# Substitutions in a minibinder against an HMA domain-containing protein

The target was an HMA domain-containing protein from Synergistales.

Target sequence: MPETGKKGGKAIMPLLVFSVPDMSCQHCVKRIREALSRAGVEADVSLETKTITTSANDPELIVRILDDAGYDALRQ

Starting binder sequence: SPSEEEVALLVEMARRAARIVAGAGAEGSSPREEAVRLLRRILERIGVPEELREHEVRQLIRFQDEERFIRFFLMVLEEWRQ

The predicted pose of the binder on its target:
């Protein structure tokens, strides 16, 4: 069960964080939230940090969802 | 709101802008400025609020692929064409 490539004592509940540089306004946030919702993905979308945080286990799916909505998502 | 005929014209104009952007190369070039001006007029006719037009232009002119450009444009069109 991989985590961050390190062996530690923390809980096994990984969160994926993506940077979304083009998330520049609340209109962008709305589009991104709607795209994730249509795909059934629960995520925290932060305009302040321009990030998406999710417990979903499929980072390539996240990138594809954002790409279809017109945004680049970069896994942190 | 634009008629169906106007929508078809606006989509055709957007494809022209997409081809200009794909062929322009350098940011700040004359063809790229032409595409920006065309896109502003298109977005105004769609009904995009003035305060959001520059945002939409910035997103559109970053696409290097016409199909991604048009997909994004059609999403914007559907958001505002009412």
């Amino acid at each position: 069960m991989p985590e961050t490539g390190k062996k530690g004592g923390k809980a096994i509940m990984p969160l994926l964080v993506f940077s979304v540089p083009d998330m520049s306004c609340q209109h962008c946030v709305k589009r991104i939230r709607e795209a994730l919702s249509r795909a059934g993905v629960e995520a925290d979308v932060s305009l302040e940090t321009k990030t998406i945080t999710t417990s979903a286990n499929d980072p390539e799916l996240i990138v594809r969802i954002l790409d279809d909505a017109g945004y680049d998502a970069l896994r942190q | 709101s634009p008629s169906e005929e106007e929508v078809a014209l606006l989509v055709e104009m957007a494809r022209r802008a997409a081809r200009i952007v794909a062929g322009a190369g350098a940011e700040g070039s004359s063809p790229r400025e032409e595409a920006v001006r065309l896109l502003r007029r298109i977005l105004e006719r769609i009904g995009v609020p003035e305060e959001l037009r520059e945002h939409e232009v910035r997103q559109l002119i970053r696409f290097q692929d016409e199909e991604r450009f048009i997909r994004f444009f059609l999403m914007v069109l559907e958001e505002w064409r009412q």

All structures and changes in binding were predicted by computer rather than measured.

## Trial 1: Arg41Glu/Leu60His

Neither binder Arg41 (helix 2) nor Leu60 (helix 3) made a lasting contact with the target. The binder bearing Arg41Glu/Leu60His was predicted to outperform the starting design, and both substitutions were carried forward.

The new residues also lacked steady contacts, suggesting an indirect effect. Binder Leu52 now rested against target His27, while binder His55 left target Ser24 and Cys25 to touch Asp22 and hydrogen-bond to Tyr71.

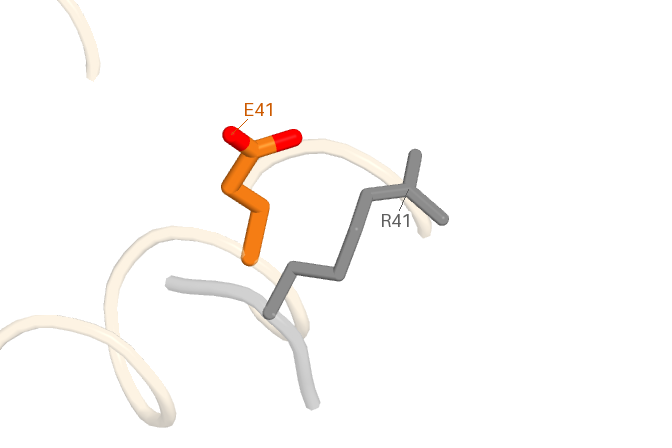
Close-up of Arg41Glu, with the old side chain gray, the new one orange, and no target residue (otherwise blue) near enough to draw. In every panel, a dashed line is a polar contact in that particular model; the text counts only contacts that most of the models share.

## Trial 2: Glu56Thr

Binder Glu56, on helix 3, formed a salt bridge with target Arg31. The Glu56Thr variant lost much of its predicted affinity relative to the best design so far and was dropped. It could not be placed reliably on the target, probably because short, neutral threonine could not replace the bridge.

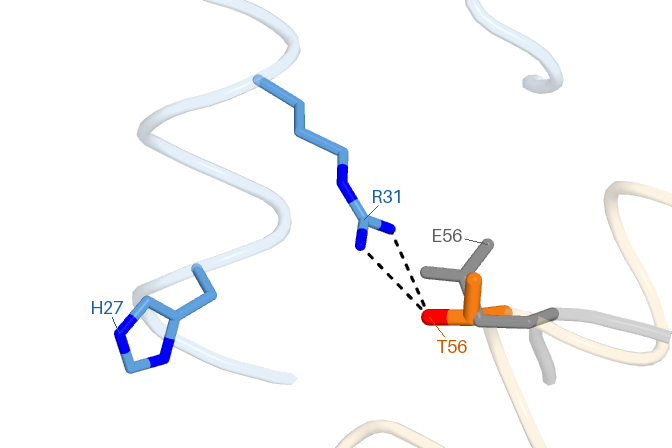
Glu56Thr beside target His27 and Arg31.

## Trial 3: Glu56Asp/Glu79Asp

Both binder glutamates paired with target Arg31, and Glu79 (helix 4) also hydrogen-bonded to target His27. Following Glu56Asp/Glu79Asp, the modelled complex was far less stable, and neither substitution was kept. No dependable binding mode emerged. Aspartate keeps the charge but is one carbon shorter, so reach may have mattered at either position or both.

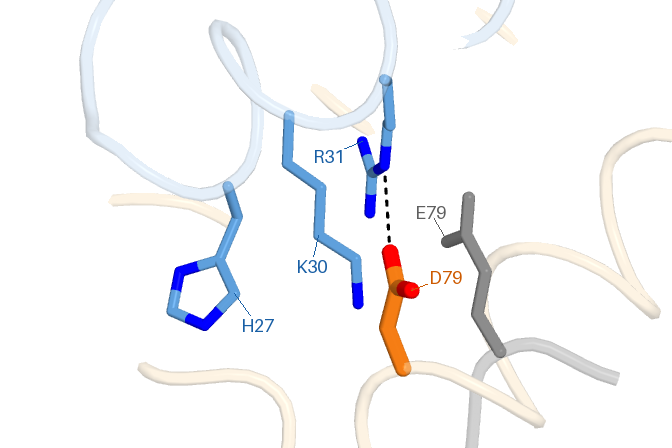
Glu79Asp beside target His27, Lys30 and Arg31.

## Trial 4: Phe63Ala/Glu79Asp

Phe63, in a binder loop, lay against target Asp68 and Gly70, while binder Glu79 held target His27 and Arg31. The binder bearing Phe63Ala/Glu79Asp was predicted to fall far below the best design so far. Its position on the target was uncertain. Losing the ring, shortening the acid, or both could have been responsible.

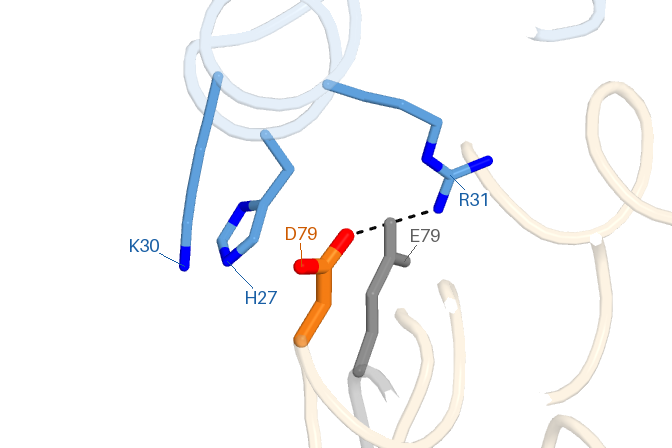
Glu79Asp with target His27, Lys30 and Arg31.

## Trial 5: Glu56Asn/Arg62Leu/Arg68Lys/Val76Tyr

On binder helix 3, Glu56 paired with target Arg31, and Arg62 bridged target Asp67 and Asp72 while leaning on Tyr71. On helix 4, Arg68 bridged target Asp67 and Asp68, and Val76 grazed target Arg31. The variant with all four substitutions suffered a large loss of predicted affinity and was discarded. Its contacts were unresolved, but removing two salt-bridging charges was a plausible cause.

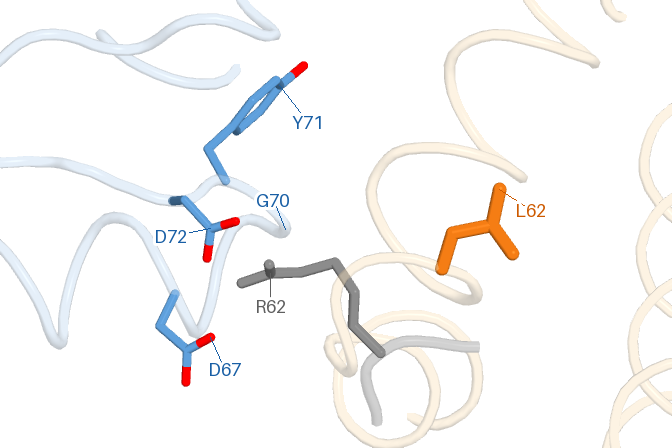
Arg62Leu overlaid on the earlier design's pose, with target Asp67, Gly70, Tyr71 and Asp72.

## Trial 6: Leu52Glu/Glu56Tyr/Met75Glu/Val76Ile

Binder Leu52 (helix 3) touched target His27. Target Arg31 met the other three binder residues: Glu56 by a salt bridge, Met75 (helix 4) by packing, and Val76 only marginally. Following these substitutions, the computed complex was far less stable, and none was retained. No clear arrangement emerged. The lost bridge or the charges at formerly nonpolar positions may have contributed.

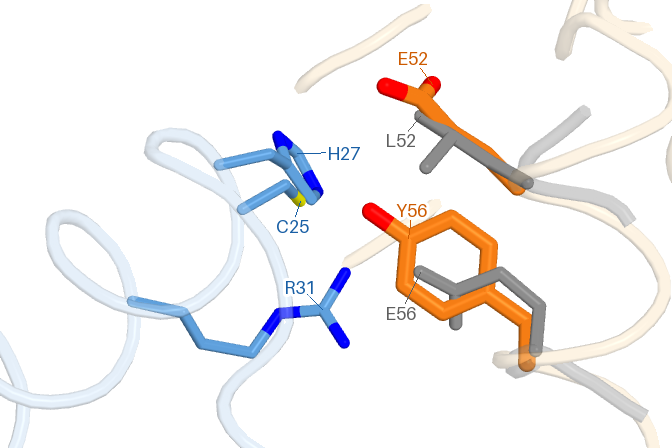
Leu52Glu/Glu56Tyr overlaid on the earlier design's pose, with target Cys25, His27 and Arg31.

## Trial 7: Arg62Gln/Phe72Leu

Binder Arg62 engaged target Asp67, Tyr71 and Asp72, and binder Phe72 (helix 4) covered target Ala69 and Gly70. The binder bearing Arg62Gln/Phe72Leu greatly underperformed the best design so far in the prediction. It had no reliable placement. Glutamine lacks arginine's charge and leucine lacks a flat ring, so either could have loosened the fit.

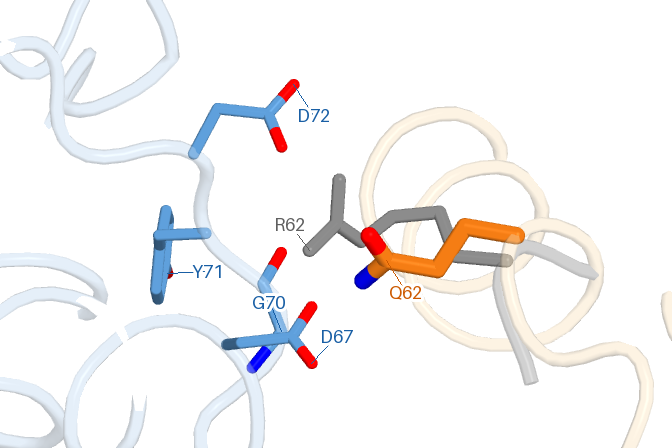
Arg62Gln overlaid on the earlier design's pose, with target Asp67, Gly70, Tyr71 and Asp72.

## Trial 8: Leu52Asn/Arg62Lys/Phe72Ile/Glu79Asp

Binder Leu52 and Glu79 met the target helix carrying His27 and Arg31, while binder Arg62 and Phe72 met the target stretch from Asp67 to Asp72. The variant's predicted affinity fell steeply, and it was set aside. Its contacts could not be assigned. Every charge was preserved, which suggested that side-chain shape and length also mattered.

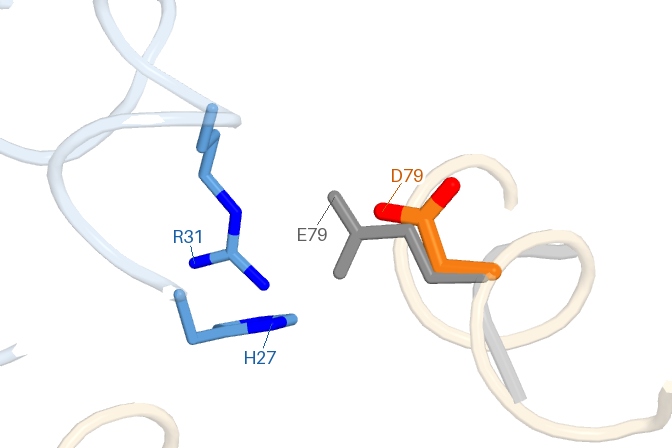
Glu79Asp overlaid on the earlier design's pose, with target His27 and Arg31.

## Trial 9: Glu56Met

Binder Glu56 still paired with target Arg31. Following Glu56Met, the modelled complex was far less stable, so glutamate stayed. The binding geometry was uncertain. Methionine has comparable reach but no charge, so length alone was apparently insufficient.

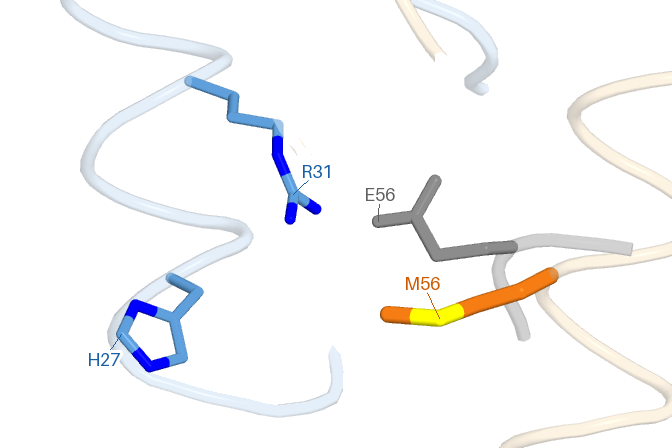
Glu56Met beside target His27 and Arg31.

## Trial 10: Phe63Tyr

The ring of binder Phe63 rested on target Asp68 and Gly70. The binder bearing Phe63Tyr was predicted to outperform the best design so far by a wide margin and replaced it.

Tyr63 hydrogen-bonded to the backbone of target Asp67, Asp68 and Gly70. Binder Arg62 gained a hydrogen bond to the backbone of target Asp67, although binder Glu79 lost its bond to target His27. A target helix ends here, and such ends expose unpaired backbone carbonyls. The added hydroxyl probably took advantage of these.

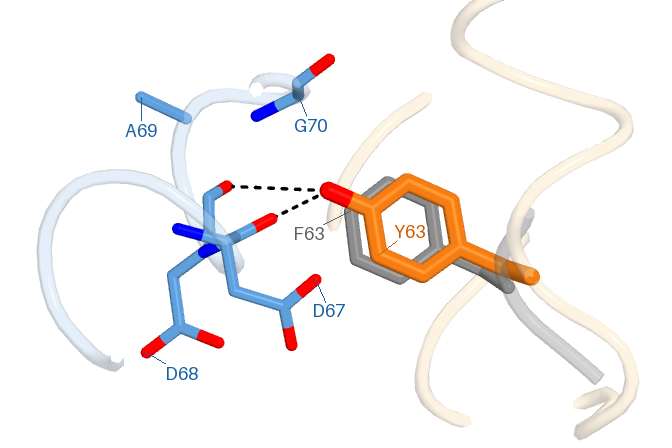
Phe63Tyr beside target Asp67, Asp68, Ala69 and Gly70.

## Trial 11: Leu52Lys

Binder Leu52 sat against target His27. The Leu52Lys variant lost a great deal of predicted affinity and was dropped. Lysine only skimmed that histidine, which also lost its hydrogen bond with binder Glu56. Leucine's nonpolar surface may have held the ring in position for that bond.

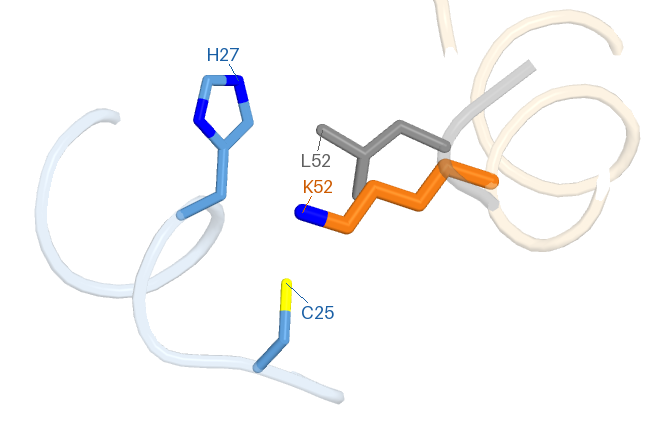
Leu52Lys beside target Cys25 and His27.

## Trial 12: Trp80Tyr

Binder Trp80, on helix 4, also lay against target His27. Following Trp80Tyr, the computed complex was about equally stable, and the substitution was not adopted in this trial. Tyrosine kept the contact, suggesting that a smaller aromatic side chain sufficed.

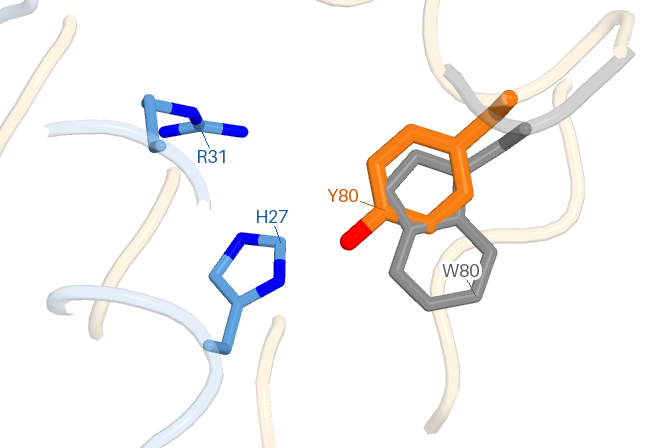
Trp80Tyr beside target His27 and Arg31.

## Trial 13: Glu56Ala

Binder Glu56 both hydrogen-bonded to target His27 and paired with Arg31. The binder bearing Glu56Ala was predicted to do far worse than the best design so far. No trustworthy pose resulted, probably because a methyl group could supply neither interaction.

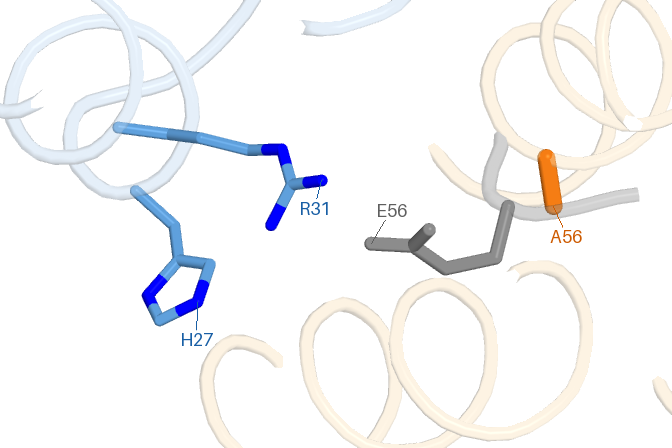
Glu56Ala beside target His27 and Arg31.

## Trial 14: Arg62Gln/Glu79Asp

Binder Arg62 bridged target Asp67 and Asp72, hydrogen-bonded to the backbone of Asp67 and Gly70, and lay along Gly70 and Tyr71. Binder Glu79 paired with target Arg31, close to the like-charged target Glu34. The Arg62Gln/Glu79Asp variant had far lower predicted affinity and was discarded. Its contacts were unresolved, and either substitution could have disrupted salt bridges.

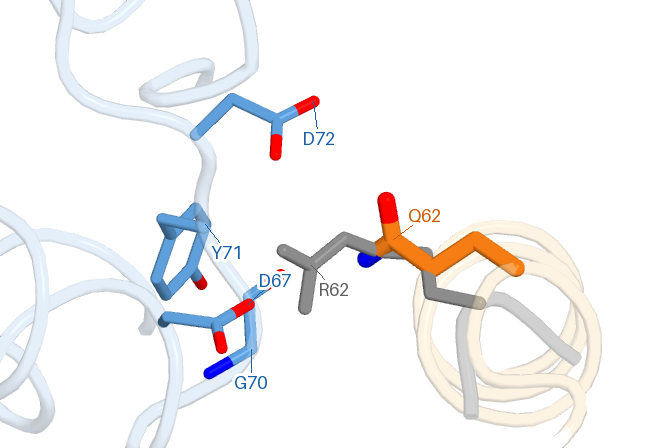
Arg62Gln overlaid on the earlier design's pose, with target Asp67, Gly70, Tyr71 and Asp72.

## Trial 15: Leu9Ala/His55Trp/Tyr63Phe/Phe72Met

Binder Leu9 (helix 1) had no persistent target contact, while His55 (helix 3) touched target Cys28 and hydrogen-bonded to Tyr71. Binder Tyr63 bonded to the target backbone, and Phe72 covered target Ala69 and Gly70. Following these substitutions, the modelled complex was far less stable, and none was kept. Its geometry was unclear. Removing the Tyr63 hydroxyl likely contributed, given trial 10, but the other effects could not be separated.

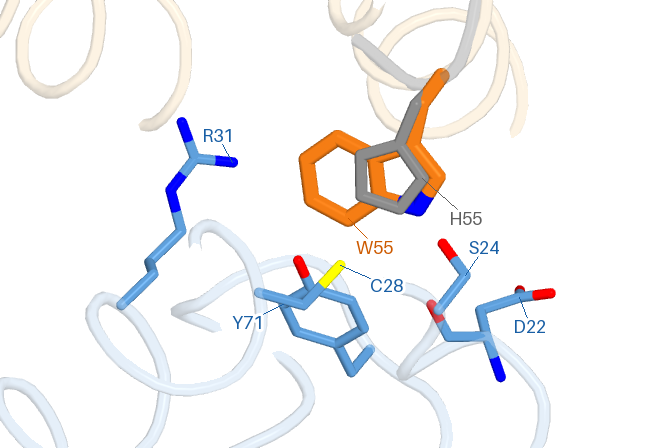
His55Trp overlaid on the earlier design's pose, with target Asp22, Ser24, Cys28, Arg31 and Tyr71.

## Trial 16: Ile20Leu/Val21Met/His55Lys/Trp80Tyr

Binder Ile20 and Val21 (helix 1) lacked regular target contacts. Binder His55 met target Cys28 and Tyr71, and binder Trp80 met target His27. The binder bearing all four substitutions was predicted to outperform the best design so far and was carried forward.

Lys55 hydrogen-bonded to target Ser24 and still touched Cys28, and binder Tyr80 stayed against target His27. Binder Leu20 and Met21 made no lasting contacts, and Gln59 lost a hydrogen bond to the backbone of target Ala69. The Ser24 bond may have helped, but no single substitution could be credited.

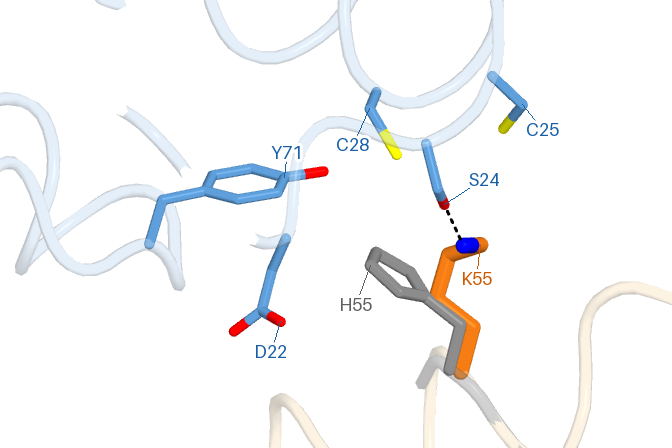
His55Lys beside target Asp22, Ser24, Cys25, Cys28 and Tyr71.

## Trial 17: Gln59Arg

Binder Gln59, on helix 3, hydrogen-bonded to target Arg31, Tyr71 and the Gly70 backbone. The Gln59Arg variant lost predicted affinity and was dropped. Arginine touched target Gly70 and still bonded to Tyr71, but brought its positive charge near target Arg31, probably causing repulsion. Binder Lys55 also lost contact with target Cys28.

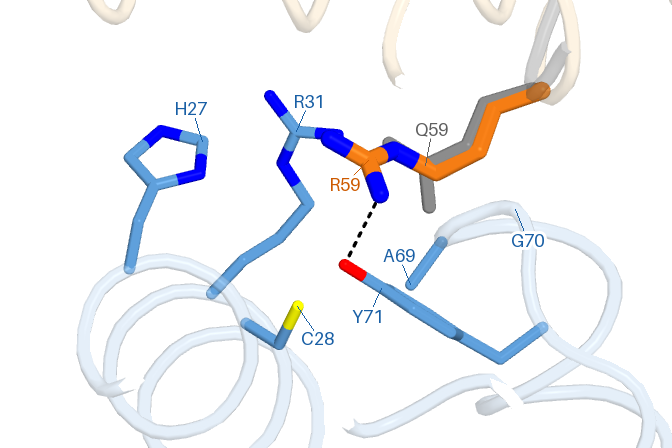
Gln59Arg among target residues including Cys28, Arg31, Gly70 and Tyr71.

## Trial 18: Glu66Pro

Binder Glu66, on helix 4, had no consistent target contact. Following Glu66Pro, the computed complex was about equally stable, and glutamate was retained. Proline likewise made no steady contact, and was perhaps tolerated because it sat near the start of the helix.

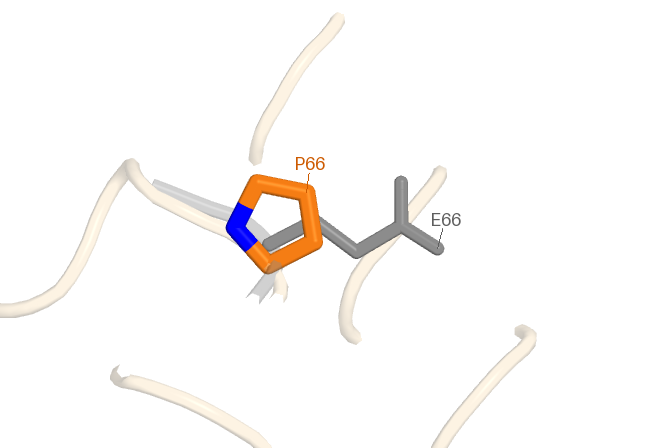
Glu66Pro, with no target residue near enough to draw.

## What this target wants from a binder

The best design overall came from trial 16 and carried Ile20Leu/Val21Met/Arg41Glu/His55Lys/Leu60His/Phe63Tyr/Trp80Tyr. It was predicted to bind far better than the starting design, with a confidently modelled interface.

Final binder sequence: SPSEEEVALLVEMARRAARLMAGAGAEGSSPREEAVRLLREILERIGVPEELREKEVRQHIRYQDEERFIRFFLMVLEEYRQ

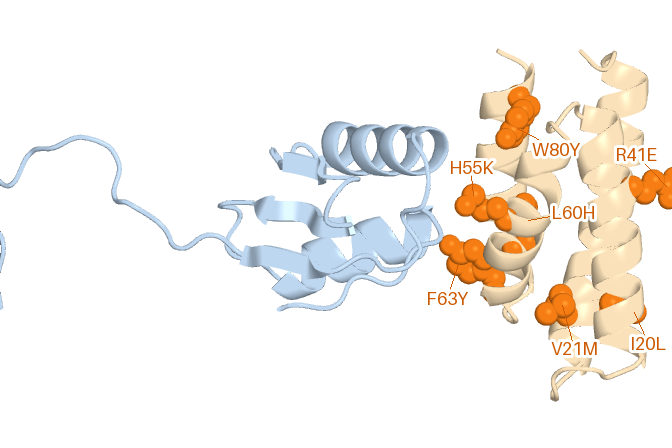
The final complex, with the target pale blue, the binder pale orange, and side chains that differ from the start as orange spheres.

The predictions favored a binder that gripped two target patches. Around target His27 and Arg31, they favored glutamate at binder position 56, neutral hydrogen-bonding glutamine at 59, nonpolar leucine at 52, and tryptophan or tyrosine at 80. Binder Met75 and Glu79 also met target Arg31, and binder Lys55 reached target Ser24 and Cys28, though these positions were never changed alone.

Along target Asp67 to Asp72, the clearest preference was for tyrosine at binder position 63, bonding to the backbone. Binder Arg62 and Arg68 complemented the target's aspartates and Phe72 supplied packing, although their importance was inferred only from contacts and combined substitutions.

The predictions argued against removing the charge at binder position 56, placing lysine at 52, or putting arginine at 59 beside target Arg31. Even charge-preserving substitutions called for caution, since shortening both glutamates that faced Arg31 brought a large predicted loss.